# Side-chain swaps in a nanobody against a MarR family transcriptional regulator

Target, a MarR family transcriptional regulator: MKELKIKRVYEAPALDDGVRILVDRLWPRGIKKEDAHIDFWDKEIAPSTELREWFGHKPELFEEFSKKYMQELKNHEDRLKEIKEMLKTKNVTLVYGAKDTKDNQAVVLKKVIDKI

Starting nanobody, numbered sequentially along the chain: EVQLVESGGGVVQPGGSLRLSCAASGFTLSDSTNYWYRQAAGIERELIAAITIYGSAQYVDSVKGRFTISRDNSENTMYLQMNSLRAEDTGLYYCARISFLKRGGTNRLEFYESWGQGTLVTVSS

All structures, and all verdicts on whether a swap strengthens, weakens or maintains binding, come from computation rather than measurement.

## Ala50 to Leu

The Ala50 to Leu mutant is predicted to have lower affinity than the starting nanobody, which serves as the reference until a mutant improves on it. Ala50, in CDR2, only grazes the target's Leu15. Leucine might extend that hydrophobic contact, but the mutant cannot be placed reliably on the target, perhaps because the position lacks room.

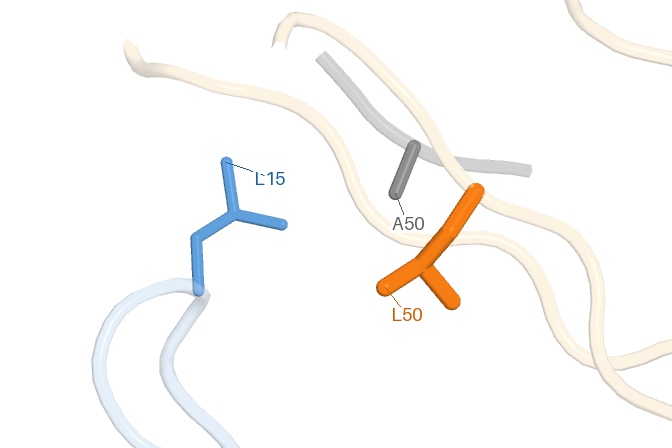
Ala50 to Leu beside target Leu15, with the old side chain in gray, the new one in orange and the target in blue. Each close-up shows one of several predicted models, with close polar atoms joined by dashes; the discussion ignores those that don't recur across predictions.

## Phe100 to Lys and Arg108 to Asn

Under these CDR3 swaps, predicted affinity goes down. In the reference, Phe100 rests against target Val19, Asp39 and Met86, while Arg108 forms a salt bridge with target Glu82. The mutant yields no dependable model. A charge on a largely hydrophobic patch and the loss of an ion pair are both plausible costs.

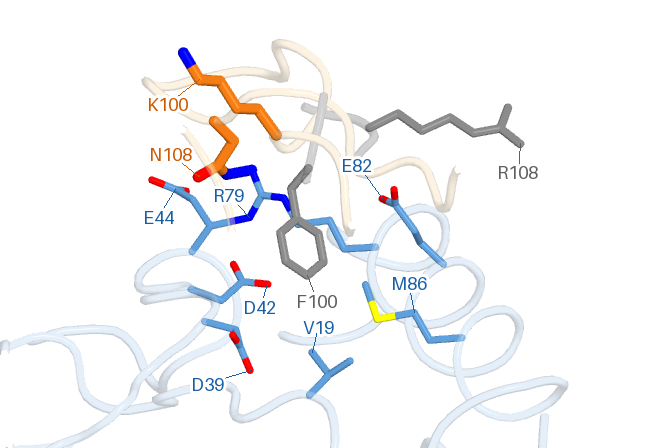
Phe100 to Lys and Arg108 to Asn, with target residues including Val19, Asp39, Glu82 and Met86.

## Tyr35 to Val and Gln58 to Glu

Against the reference, this pair gives weaker computed binding. Tyr35 in CDR1 merely brushes target Asp39. Gln58 in CDR2 lies against target Pro13, Leu15 and His37, hydrogen bonding to His37 and the Pro13 backbone. The mutant's placement is uncertain, but glutamate cannot donate hydrogen bonds as glutamine does, and its charge may suit this acidic surface poorly.

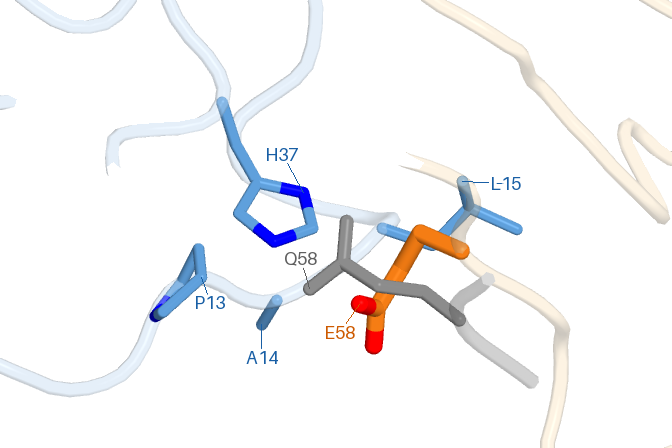
Gln58 to Glu, with target Pro13, Ala14, Leu15 and His37.

## Arg108 to Tyr and Glu113 to Asp

The prediction classes this CDR3 double mutant as affinity-lowering. Both original residues form salt bridges, Arg108 with target Glu82 and Glu113 with target Lys90. Tyrosine removes the positive charge, and the shorter aspartate may fail to reach the lysine. With no trustworthy structure for the mutant, either explanation remains an inference.

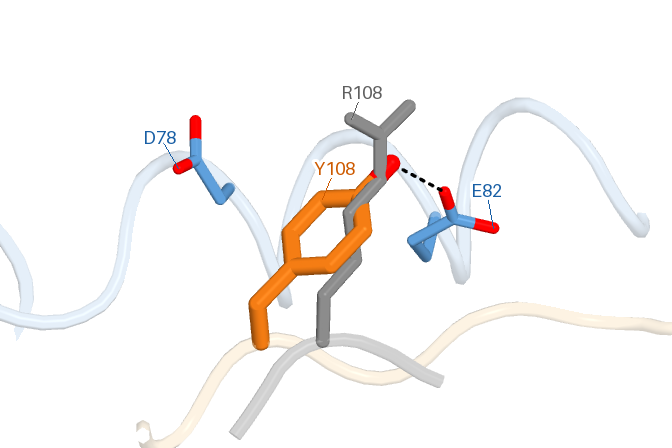
Arg108 to Tyr, with target Asp78 and Glu82.

## Gln58 to Trp and Leu109 to Tyr

With these two aromatic swaps, expected affinity falls, and the starting nanobody remains the reference. Tryptophan replaces the hydrogen-bonding amide of Gln58. Leu109 in CDR3 sits against target Phe40 and Arg79, with its backbone hydrogen bonded to target Glu82. Rigid rings may fit poorly at either site, although no clear binding arrangement emerges to show this.

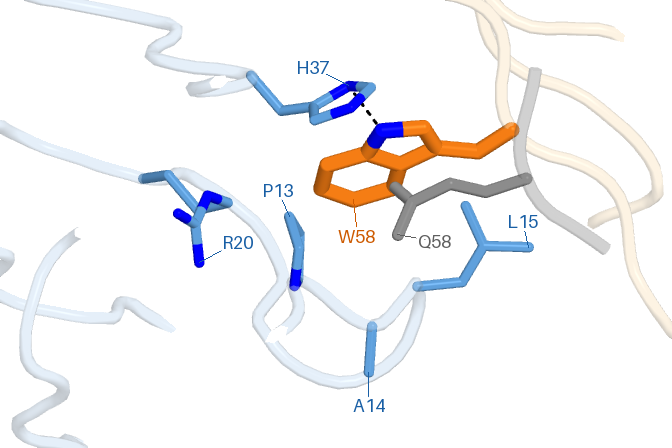
Gln58 to Trp, with target Pro13, Ala14, Leu15, Arg20 and His37.

## Thr33 to Arg and Lys102 to Leu

Compared with the reference, this mutant is predicted to bind more strongly. Thr33 in CDR1 hydrogen bonds to target Asp39, whereas arginine forms a salt bridge there and also hydrogen bonds to the target's Gly18 backbone. In CDR3, Lys102 scarcely reaches target Glu44, while leucine settles against target Phe40.

The charge pairing and the hydrophobic contact could each contribute. Both swaps pass into the new reference.

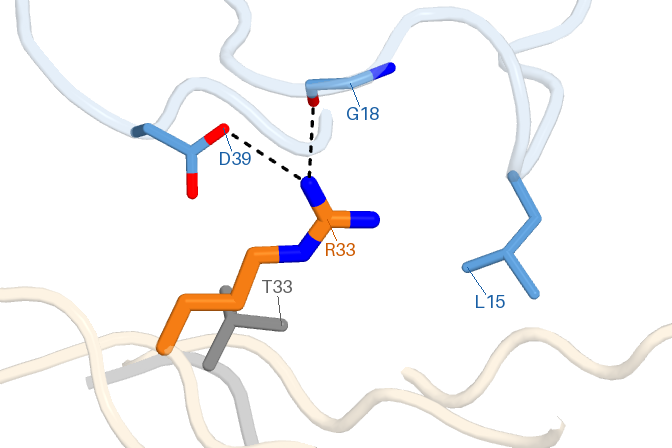
Thr33 to Arg, with target Leu15, Gly18 and Asp39.

## Tyr54 to Lys and Asn107 to His

This mutant is computed to be affinity-preserving, and the reference stands. Tyr54 in CDR2 leans on target Lys33 and Glu34. Lysine keeps the Glu34 contact and forms a salt bridge with target Asp35. In CDR3, His107 skims target Arg79 just as asparagine does.

Elsewhere, binder Tyr35 gains a hydrogen bond to target Asp39, and binder Glu44 pairs with target Lys2. However, binder Ser56 loses its hold on target Glu34 and His37, and binder Arg33 comes near the like-charged target Arg20. Gains and losses appear to cancel.

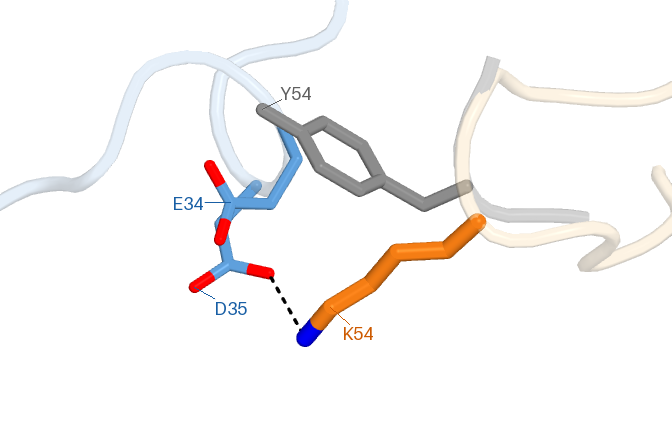
Tyr54 to Lys, with the old binder laid onto the new pose beside target Glu34 and Asp35.

## Ala57 to Lys

Under Ala57 to Lys, modelled affinity drops, so the swap is not kept. This CDR2 alanine has no consistent contact with the target. Lysine makes a glancing one with target His37, and binder Leu109 gains contact with target Met86. These contacts do not explain the loss.

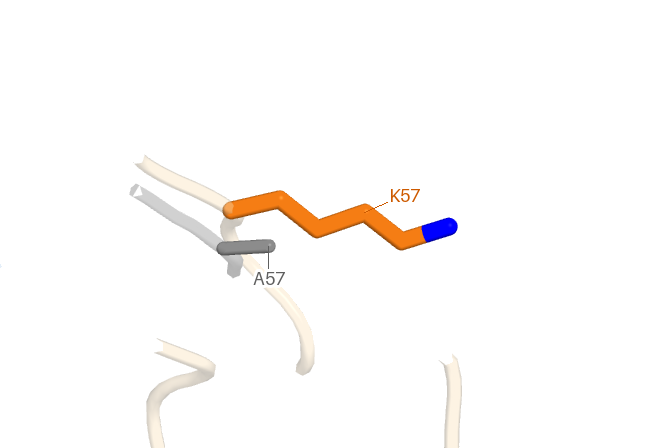
Ala57 to Lys, with no target residue close enough to be drawn.

## Tyr35 to Asn and Phe111 to Trp

Relative to the reference, predicted binding is stronger with this pair. Phe111 in CDR3 rests on target Met86. Tryptophan spreads across target Glu82, Met86 and Lys90 and hydrogen bonds to Glu82, as an indole NH can and a phenyl ring cannot. Asn35 gives up the tyrosine's faint contact with target Asp39.

Binder Gln58 loses its hydrogen bonds but gains contact with target Ala14, and binder Glu113 keeps only its salt bridge to target Lys90. Tryptophan offers a plausible explanation, but this mutant does not separate the swaps. Both enter the reference.

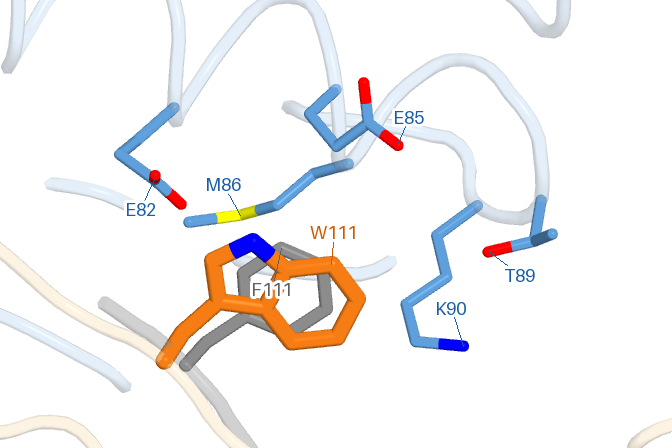
Phe111 to Trp, with target Glu82, Glu85, Met86, Thr89 and Lys90.

## Ala57 to Leu and Phe100 to Tyr

The calculation marks this mutant as affinity-preserving, and neither swap is retained. Leu57, like alanine in the current reference, only grazes target His37. Tyr100 covers the same target residues as phenylalanine: Val19, Asp39, Phe40 and Met86. CDR2 gains hydrogen bonds to target His37, while binder Arg33 loses its bond to target Gly18. The aromatic ring seems to be what matters at position 100, with the hydroxyl tolerated.

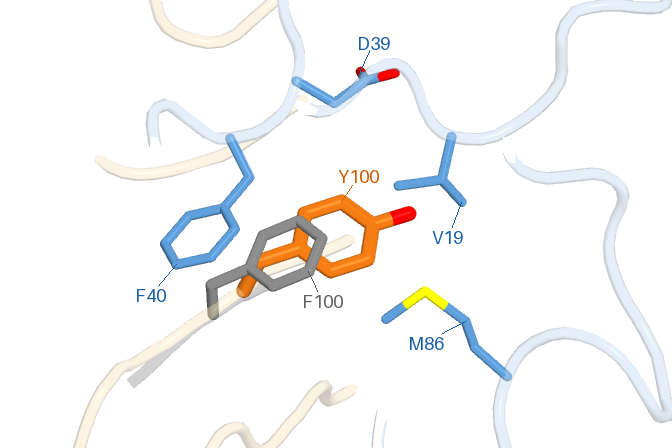
Phe100 to Tyr, with target Val19, Asp39, Phe40 and Met86.

## Arg33 to Tyr and Ser56 to His

Under these swaps, predicted affinity goes down sharply. Tyr33 lies against target His37, Ile38 and Asp39 and hydrogen bonds to the Ile38 backbone, but arginine's salt bridge to Asp39 and its bond to Gly18 are gone. In CDR2, His56 keeps serine's hydrogen bond to the target's Glu34 backbone and adds one to His37.

Binder Trp111 also loses contact with target Lys90. New contacts elsewhere, such as binder Val60 on target Leu15, do not compensate. The missing charge pair is a likely cost, although His56 may share the blame.

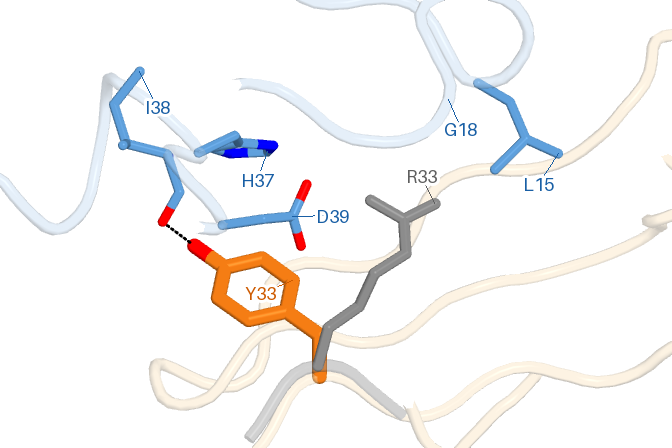
Arg33 to Tyr, with target Leu15, Gly18, His37, Ile38 and Asp39.

## Arg33 to Trp and Arg108 to Ser

Set against the same reference, this mutant is computed to bind far more weakly. It has no reliable bound structure. Arg108 makes no lasting target contact in the reference, whereas Arg33 engages target Gly18 and Asp39. Another large loss with an uncharged ring at position 33 suggests that the arginine matters, though neither mutant changes it alone.

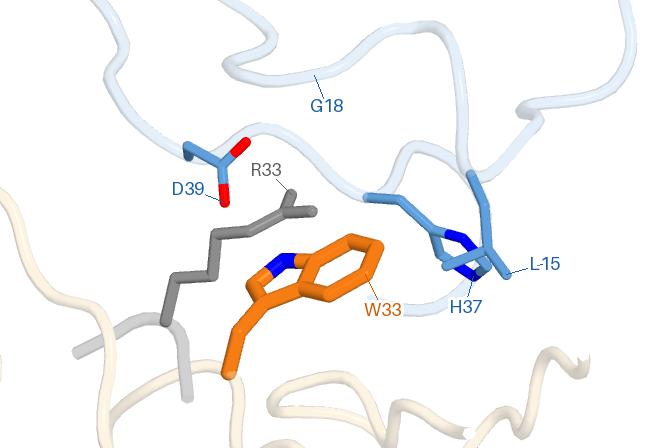
Arg33 to Trp, with target Leu15, Gly18, His37 and Asp39.

## Tyr54 to Arg and Trp111 to Val

This mutant is predicted to be affinity-lowering and is set aside. Arg54 trades the tyrosine's contact with target Lys33 for a salt bridge with Asp35, but sits near the positive target Lys32, and binder Ser56 loses its contacts. Val111 hardly reaches target Met86 and leaves Glu82 and Lys90 altogether. Since the earlier mutant with lysine at position 54 is tolerated, the smaller side chain at 111 is the likelier cause.

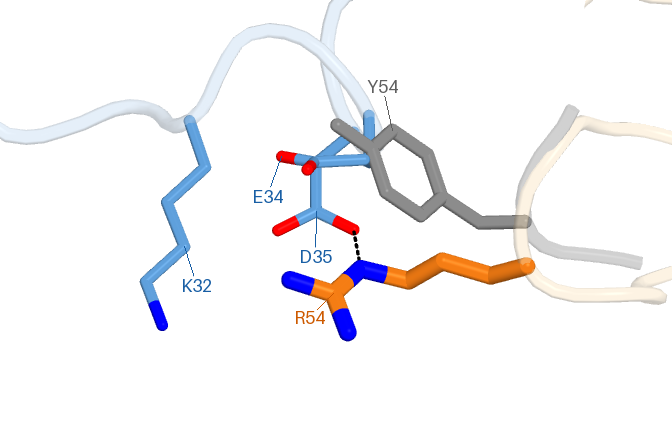
Tyr54 to Arg, with the old binder laid onto the new pose beside target Lys32, Glu34 and Asp35.

## Trp111 to Leu

With Trp111 to Leu alone, expected affinity declines. Leucine retains only a marginal contact with target Met86, losing the indole's hydrogen bond to Glu82 and its broad packing. A new backbone hydrogen bond from binder Leu109 to target Glu82 does not make up the difference. This swap isolates position 111 and suggests that hydrophobicity alone is insufficient, so tryptophan stays.

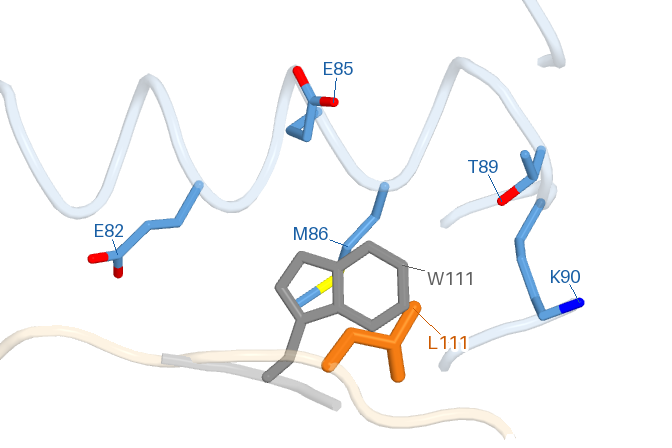
Trp111 to Leu, with target Glu82, Glu85, Met86, Thr89 and Lys90.

## Thr106 to Gly

Thr106 to Gly and the reference are equivalent in predicted binding. This CDR3 residue hydrogen bonds to target Arg79 through its backbone, and glycine does the same, which probably explains why the side chain is dispensable. The reference keeps threonine.

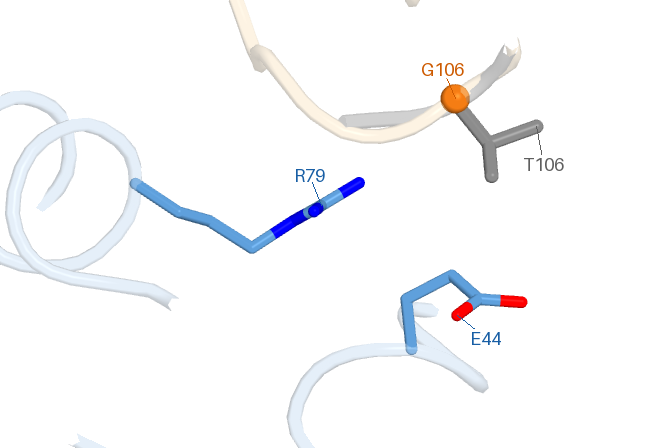
Thr106 to Gly, with target Glu44 and Arg79.

## Gln58 to Arg

The Gln58 to Arg mutant is modelled as affinity-enhancing and becomes the reference. Arginine preserves glutamine's packing against target Pro13, Ala14, Leu15 and His37. It adds hydrogen bonds to the target backbone at Ala14 and Gly18, and a salt bridge with Asp39. Binder Trp111 also gains a bond to the target's Glu82 backbone.

These gains apparently outweigh the nearby positive charge of target Arg20 and the lost contacts of binder Tyr54 with target Glu34 and binder Phe100 with target Asp39. A flexible hydrogen-bond donor seems to suit this site, consistent with the poorer results for the glutamate and tryptophan mutants.

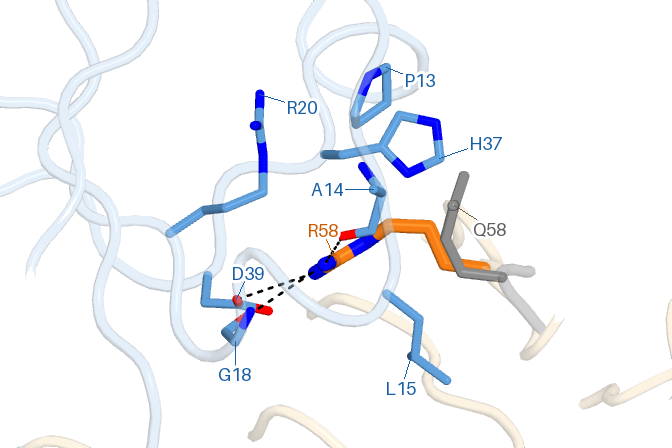
Gln58 to Arg, with target Pro13, Ala14, Leu15, Gly18, Arg20, His37 and Asp39.

## The resulting design and the target's preferences

The best design carries Thr33 to Arg, Tyr35 to Asn, Gln58 to Arg, Lys102 to Leu and Phe111 to Trp. It is predicted to bind far better than the starting nanobody, with moderate confidence in the modelled interface.

Final sequence: EVQLVESGGGVVQPGGSLRLSCAASGFTLSDSRNNWYRQAAGIERELIAAITIYGSARYVDSVKGRFTISRDNSENTMYLQMNSLRAEDTGLYYCARISFLLRGGTNRLEWYESWGQGTLVTVSS

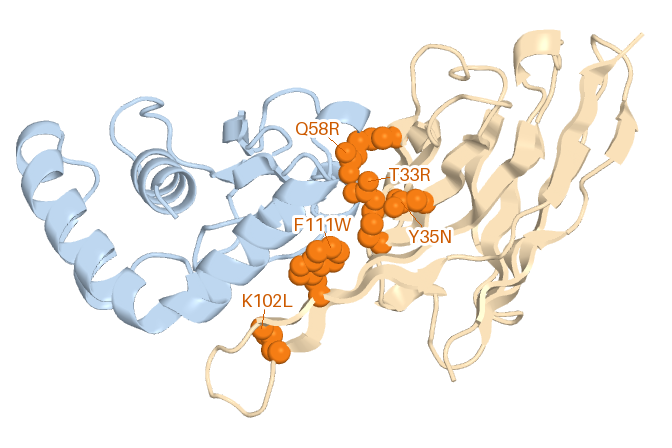
The whole final complex, with the target pale blue, the binder pale orange and side chains that differ from the start as orange spheres.

The predictions favor arginine at binder positions 33 and 58, where both pair with target Asp39 and hydrogen bond to the target backbone. In CDR3, they favor tryptophan at 111 across target Glu82, Met86 and Lys90, and phenylalanine or tyrosine at 100 over target Val19, Phe40 and Met86. Leucines at 102 and 109 against target Phe40, and glutamate at 113 opposite target Lys90, support this interface, although none is tested alone. Binder positions 54, 106 and 107 appear more tolerant.

The predictions disfavor leucine at binder position 50, lysine at 57 and smaller aliphatic side chains at 111. On the less direct evidence of paired swaps, they also argue against aromatic rings at 33, glutamate or tryptophan at 58, and lysine at 100.